# Editing a nanobody against a DEAD/DEAH box helicase

The target, a DEAD/DEAH box helicase from Pseudomonadota, or possibly one domain of it: MIQSDSLSTWTGVDVDNLMEVQNLVEDGFDDFIKETLASWNIQYLTDIQQHAVKAGVMLGQSMIVSAPTSSGKTLVGELAALAGIRSGKQIIYLVSHKALADQKYLDFYQRFGESAKTPLATIGLSTGDREEGDVDAQFTVATYEKALGLLLAGQLRSNDAVVIADELQILREEGRGPEIETLCAVVVKSYWPQVYSYASIFVLTR

The starting nanobody: QVQLVESGGGLVQPGRSLRLSCAASGYDISKKNVAWYRQAPGKQRELVASILPGGYPNYADSVKGRFTISRDNGKNTVYLQMNSLKPEDTAVYYCNVNSLDYWGQGTQVTVSS

Here is the predicted structure of the unmutated complex.
Amino acid sequence: MIQSDSLSTWTGVDVDNLMEVQNLVEDGFDDFIKETLASWNIQYLTDIQQHAVKAGVMLGQSMIVSAPTSSGKTLVGELAALAGIRSGKQIIYLVSHKALADQKYLDFYQRFGESAKTPLATIGLSTGDREEGDVDAQFTVATYEKALGLLLAGQLRSNDAVVIADELQILREEGRGPEIETLCAVVVKSYWPQVYSYASIFVLTR
Amino acid sequence: QVQLVESGGGLVQPGRSLRLSCAASGYDISKKNVAWYRQAPGKQRELVASILPGGYPNYADSVKGRFTISRDNGKNTVYLQMNSLKPEDTAVYYCNVNSLDYWGQGTQVTVSS
């Protein structure tokens, strides 16, 4: 079965179909992942999260997750990040605005960073003209335009990375679609002479 | 400047052991993701093992049960204990921090009769 370049799409709204984390047996969803989720006080997965696991989020398979607010989409991105960290990949988490980037940076710092019960990665923030956190971070939160600027300047590597595009639909609603199309093309088709290093892309949208 | 120094490589017979060291100076790796990669001639560099800031190890399938990654934060050093070495383990071994694009000279491991 061909998996690494496939893009899986799920649009789920059934919040009553919970799955206990301890009962999951998918590849890549081992005891370490279960213990990590327990440390985040997560004992159950929502419907959208279960589908992401079964579709291969823990194996780095790219996907589009389209679901309502409060469906638990952010955890799908966090699972993708956790898998990428273990696989030696850089994590690039994209948000639409600086205030959201600040918010996500603090949240991920608590879950992944130095202050976490089980530290997983160093966390960085890159928005506008400002850089915060670890300048050599494995897990970077950035605004879309800042990340595109860094990629085009050769200052942010996209090959062998996990890219999580959060709330992508907001950019089209604000007329920022062409920049996003360019970013996606660069990330999905990382160019290296006749050999492609693949970035995993996770789109979290409504 | 950050320098990571790989050491402990050598020529050994199949079935023997080596212990590689990755030492850092001027840069604290105790809270970073540290990984060992290897590159055989004509092949791409591949992940062998990693150890997360919290201490959890990860291994490539080809080395599970034979290799052990560990960390000594007091010495700012990460180790790779390689047991039951096979000819296909022959490569230059590199350590890496936070998956950054920093690569040194590495340490050669050759497993051959």

The site on the target includes a hydrophobic patch (F32, I85, P119, L120), a stretch from R86 to Q90, and a polar region with E114, T122, D134, D136 and Q138. The binder's CDR2 covers the patch, while CDR1 and CDR3 make most of the polar contacts. Residues are numbered sequentially along each chain, not by an antibody scheme. All structures here are models, and every verdict on binding is computed from them rather than measured. Each mutant is built on and compared with the incumbent, the best design so far.

1. L52I/N58E is computed to be strongly unfavorable. In the starting binder, CDR2 residues L52 and N58 rest on target F32 and R86, respectively. A glutamate might be expected to pair with that arginine, but the mutant cannot be placed reliably on the target, so neither edit can be singled out.

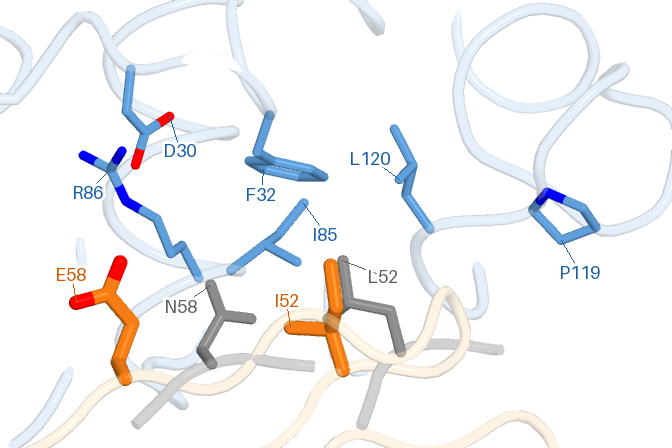
Binder edits L52I/N58E near target F32 and R86, with old side chains in gray, new ones in orange and target residues in blue. In every panel, a dashed line is a polar contact in that particular model; a bond that most other predictions lack is treated as absent in the text.

2. K31R/K32R/L100I/Y102F is heavily disfavored by the calculation. In CDR1, K31 and K32 form salt bridges with target E114 and D134, while in CDR3, L100 lies against target D136 and Y102 grazes it. Every edit is conservative, yet together they yield no dependable model of the complex, leaving the cause open.

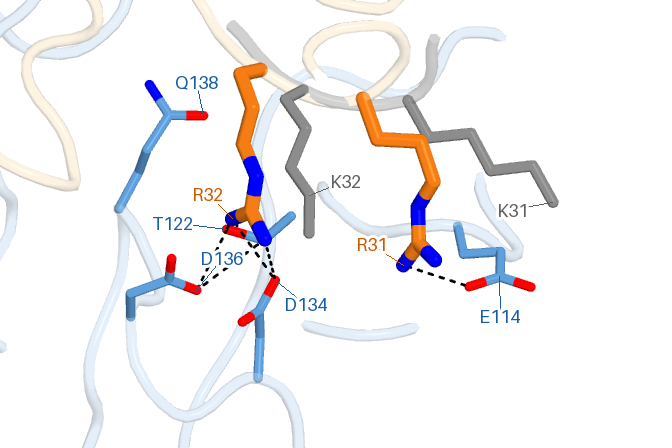
Binder edits K31R/K32R, with target E114, D134 and D136.

3. Y56R/L100I is predicted to be severely damaging. Binder Y56 normally leans on target F32, and L100 on target D136. A charge beside the hydrophobic patch could be costly, but with two edits and no trustworthy pose, that is conjecture.

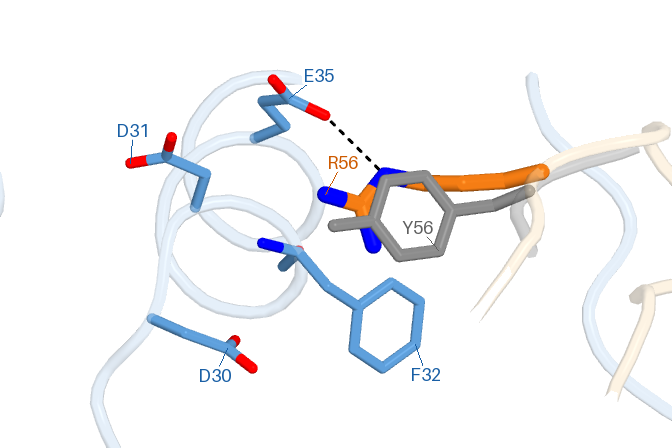
Binder edit Y56R, with target D30, D31, F32 and E35.

4. S99D is computed to be very unfavorable. This CDR3 serine sits against target K89 and hydrogen-bonds to Q138 and the G88 backbone. No reliable placement emerges for the mutant; aspartate is probably too large, or too costly to desolvate, in this spot.

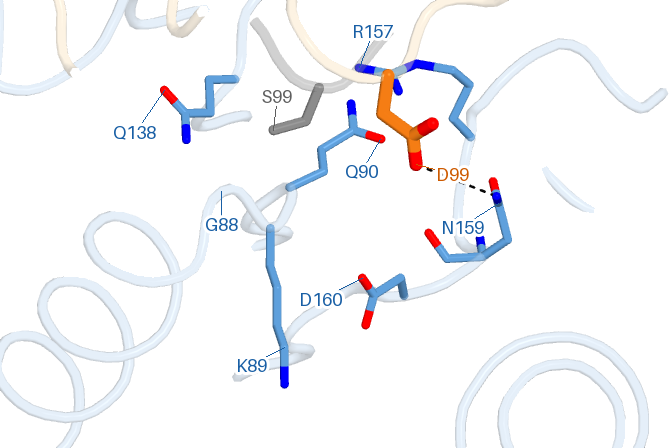
Binder edit S99D among target G88, K89, Q90 and Q138.

5. Y56T is predicted to be tolerated, with no real gain, so the starting design remains the incumbent. Threonine still touches target F32, suggesting that the ring is dispensable. Nearby, binder L52 trades target F32 for I85 and binder P53 picks up A121, while binder N33 loses its hydrogen bond to the I85 backbone.

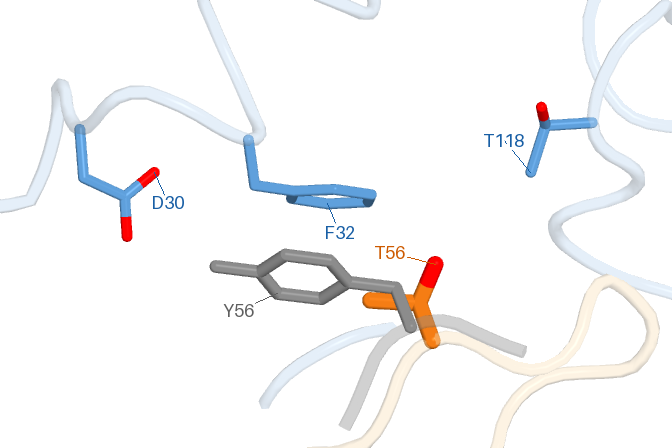
Binder edit Y56T beside target D30, F32 and T118.

6. The calculation strongly disfavors S50V/Y56F/N58K/N98K. In the incumbent, the three CDR2 residues lie by target F32 or R86, while N98 in CDR3 hydrogen-bonds to target T122, D134 and the D136 backbone, and through its own backbone to Q90. Lysine could disrupt that network, and K58 could repel R86, but the mutant gives no credible complex in which to check either idea.

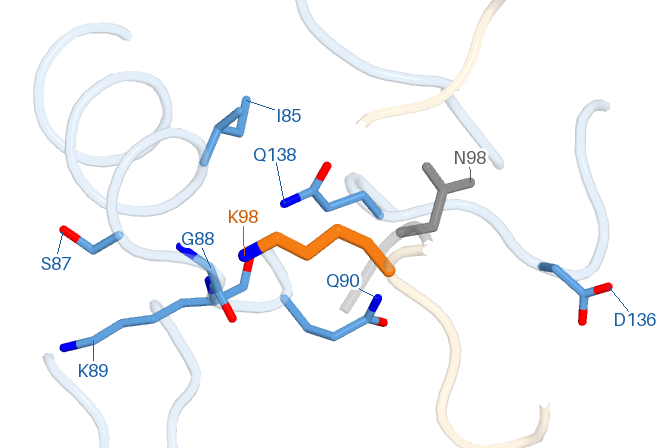
Binder edit N98K, laid onto the earlier design's pose, with target Q90, D136 and Q138.

7. K32R/L52I/N58F/D101S is predicted to be advantageous and becomes the incumbent. Binder R32 keeps the salt bridge to target D134, I52 touches L120 as well as F32, and F58 spans F32 and R86. S101 meets target R157, where the aspartate had no stable partner. Binder Y27 gains a hydrogen bond to target D136 and P53 reaches A121, although the bonds from binder N98 to D134 and S99 to Q138 disappear. An aromatic ring plausibly suits a place between phenylalanine and arginine, but the four edits share the credit.

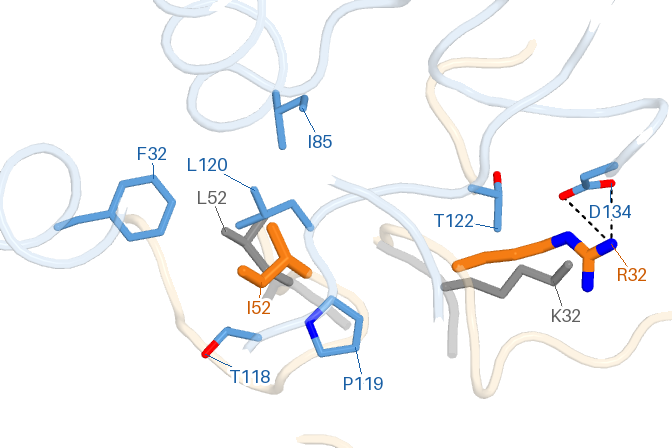
Binder edits K32R/L52I, with target F32, L120 and D134.

8. K31F/P53L/Y56V/L100Q is computed to be roughly neutral and is not kept. Binder F31 gives up the salt bridge to target E114, and V56 only brushes F32 and T118. In return, L53 extends the proline's contacts to target E114 and T122, and Q100 hydrogen-bonds to target D160 and the G88 backbone. Gains and losses may simply cancel.

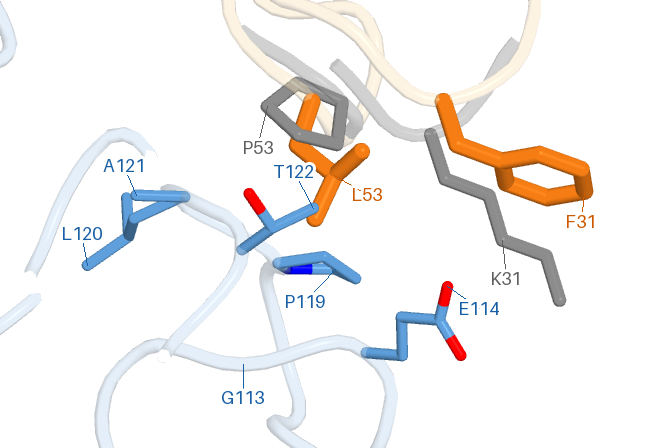
Binder edits K31F/P53L, with target E114, P119, L120, A121 and T122.

9. N33M is favored by the calculation and is carried forward. This CDR1 position surrenders a hydrogen bond to the target's I85 backbone, keeps its contact with Q138 and now also lies against G88. Glycine leaves the backbone exposed, and covering it with a flexible, nonpolar side chain seems to be worth more than the lost bond.

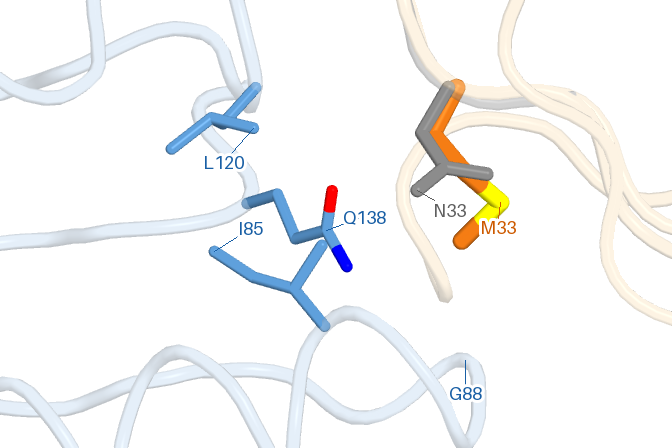
Binder edit N33M near target I85, G88, L120 and Q138.

10. M33L/I52Y is predicted to be highly damaging. The nanobody adopts a different pose, with L33 leaving target G88 and Q138 for F32 and L120. Y52 retains F32 and L120, adds target E35 and T118, and hydrogen-bonds to T36. The tyrosine's bulk or the leucine's branching may not fit the earlier arrangement, and the new contacts apparently do not compensate.

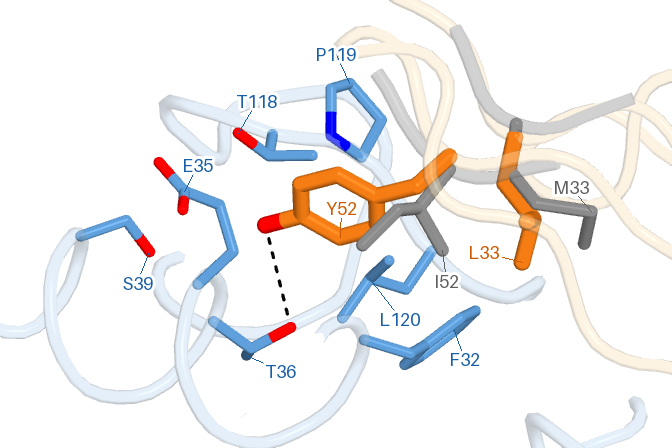
Binder edits M33L/I52Y, with the old binder laid onto the new pose near target F32, E35, T36 and L120.

11. The calculation disfavors S99Q. Serine hydrogen-bonds to the target's G88 backbone and touches K89, whereas glutamine lies across D136, A137 and Q138 instead. Binder R32 gains a contact with target T122, but the longer side chain at 99 appears unable to use the serine's niche.

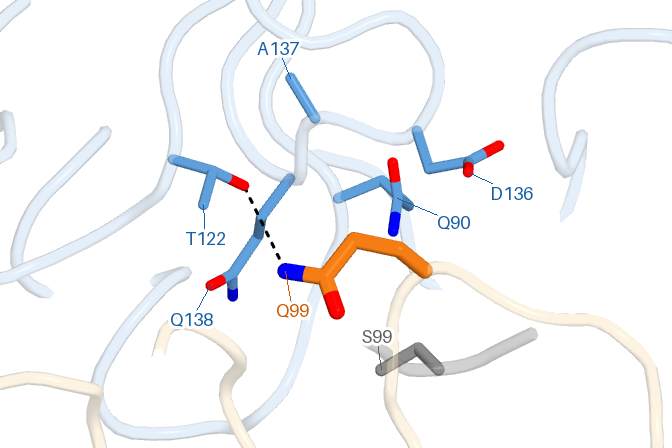
Binder edit S99Q, with the old binder laid onto the new pose beside target D136, A137 and Q138.

12. N98T/L100I is computed to be unfavorable. Binder T98 merely touches target G88, abandoning the asparagine's hydrogen bonds to T122 and the D136 backbone, while I100 stays on D136. Binder R32 takes over those bonding partners, and S99 switches its bond from the backbone of G88 to that of D136. Losing N98 looks the likelier cause, though neither edit is tested alone.

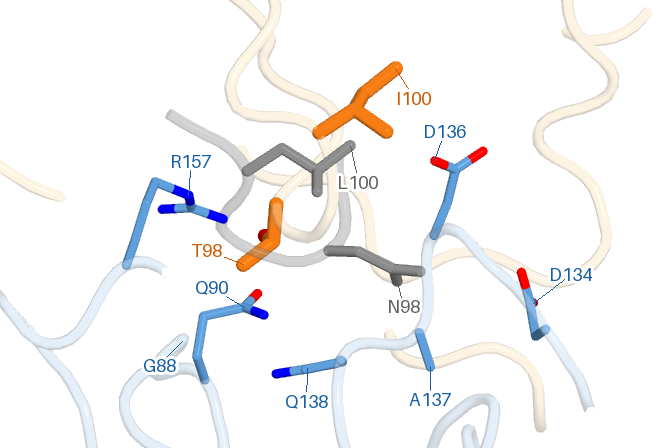
Binder edits N98T/L100I, with target G88, D136 and Q138.

13. I52L/S99A is computed to be favorable, giving a new incumbent. Restored to leucine, binder position 52 contacts target I85 in addition to F32 and L120. A99 loses the hydrogen bond to target G88 but nestles against K89 and Q90. Fuller coverage of the patch and a snug methyl group may both help; their contributions cannot be separated.

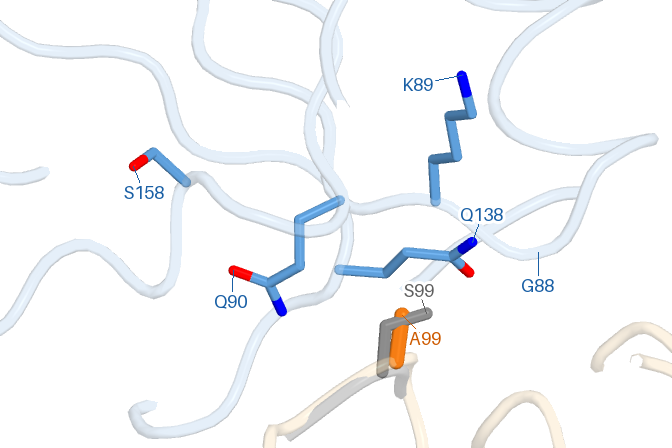
Binder edit S99A beside target G88, K89 and Q90.

14. A99N is sharply disfavored by the calculation. Much like glutamine, asparagine moves away from target K89 and Q90 to D136 and A137, bonding to the D136 backbone. Binder M33 loses target Q138, and N98 loses the hydrogen bonds it makes to Q90 and D134 in the incumbent. Extra bulk at 99 seems to unsettle its neighbors too.

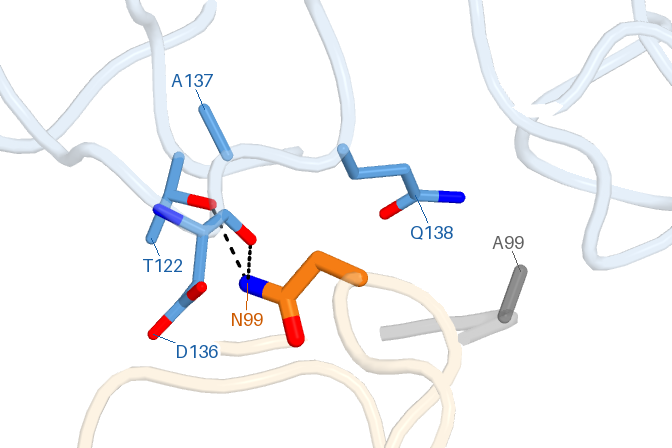
Binder edit A99N, with the old binder laid onto the new pose near target D136, A137 and Q138.

15. L52R/G54S is predicted to be very damaging, and the incumbent stands. In an altered pose, binder R52 leaves the hydrophobic patch for a salt bridge with target E114. S54 has no persistent contact, whereas glycine made a backbone-to-backbone hydrogen bond with target P119. Either a charge on the patch or a less flexible loop could be responsible.

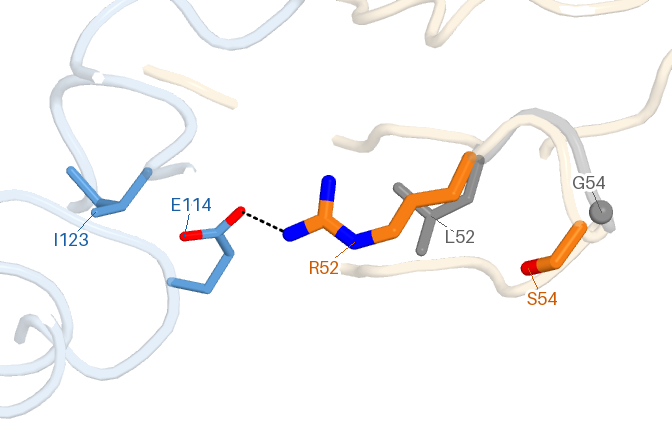
Binder edits L52R/G54S, with the old binder laid onto the new pose near target E114 and I123.

The best design overall is mutant 13, which carries K32R/N33M/N58F/S99A/D101S and is strongly favored over the start by the calculation: QVQLVESGGGLVQPGRSLRLSCAASGYDISKRMVAWYRQAPGKQRELVASILPGGYPFYADSVKGRFTISRDNGKNTVYLQMNSLKPEDTAVYYCNVNALSYWGQGTQVTVSS

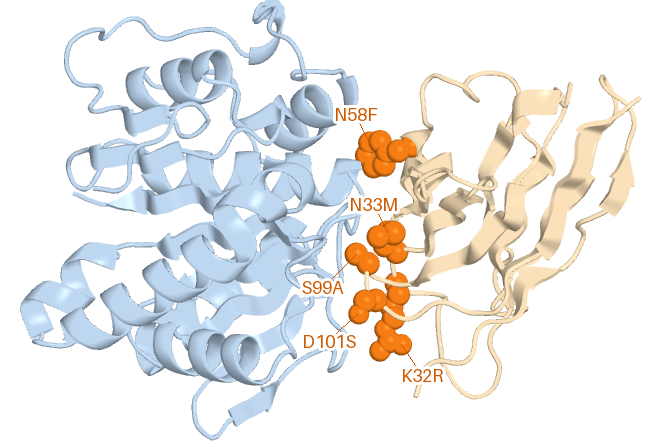
The final complex, with the target in pale blue, the binder in pale orange and side chains that differ from the start as orange spheres.

The predictions favor a binder that covers the target's hydrophobic patch with a nonpolar CDR2: leucine at 52 against F32, I85 and L120, phenylalanine at 58 between F32 and R86, and P53 and G54 along P119. Position 56 is more forgiving and accepts threonine. In CDR1, they favor methionine at 33 over target G88 and Q138, with basic residues at 31 and 32 facing E114 and D134, although the bridge from 31 can be lost in a neutral combination. In CDR3, they favor keeping N98 as a hydrogen-bonding hub and a small residue, alanine or serine, at 99, with L100 and S101 lying by target R157.

The clearest thing to avoid is aspartate, asparagine or glutamine at binder position 99, each predicted to weaken binding on its own. Tyrosine or arginine at 52, a charge at 58 and replacement of N98 are also disfavored, though only ever tested alongside other edits.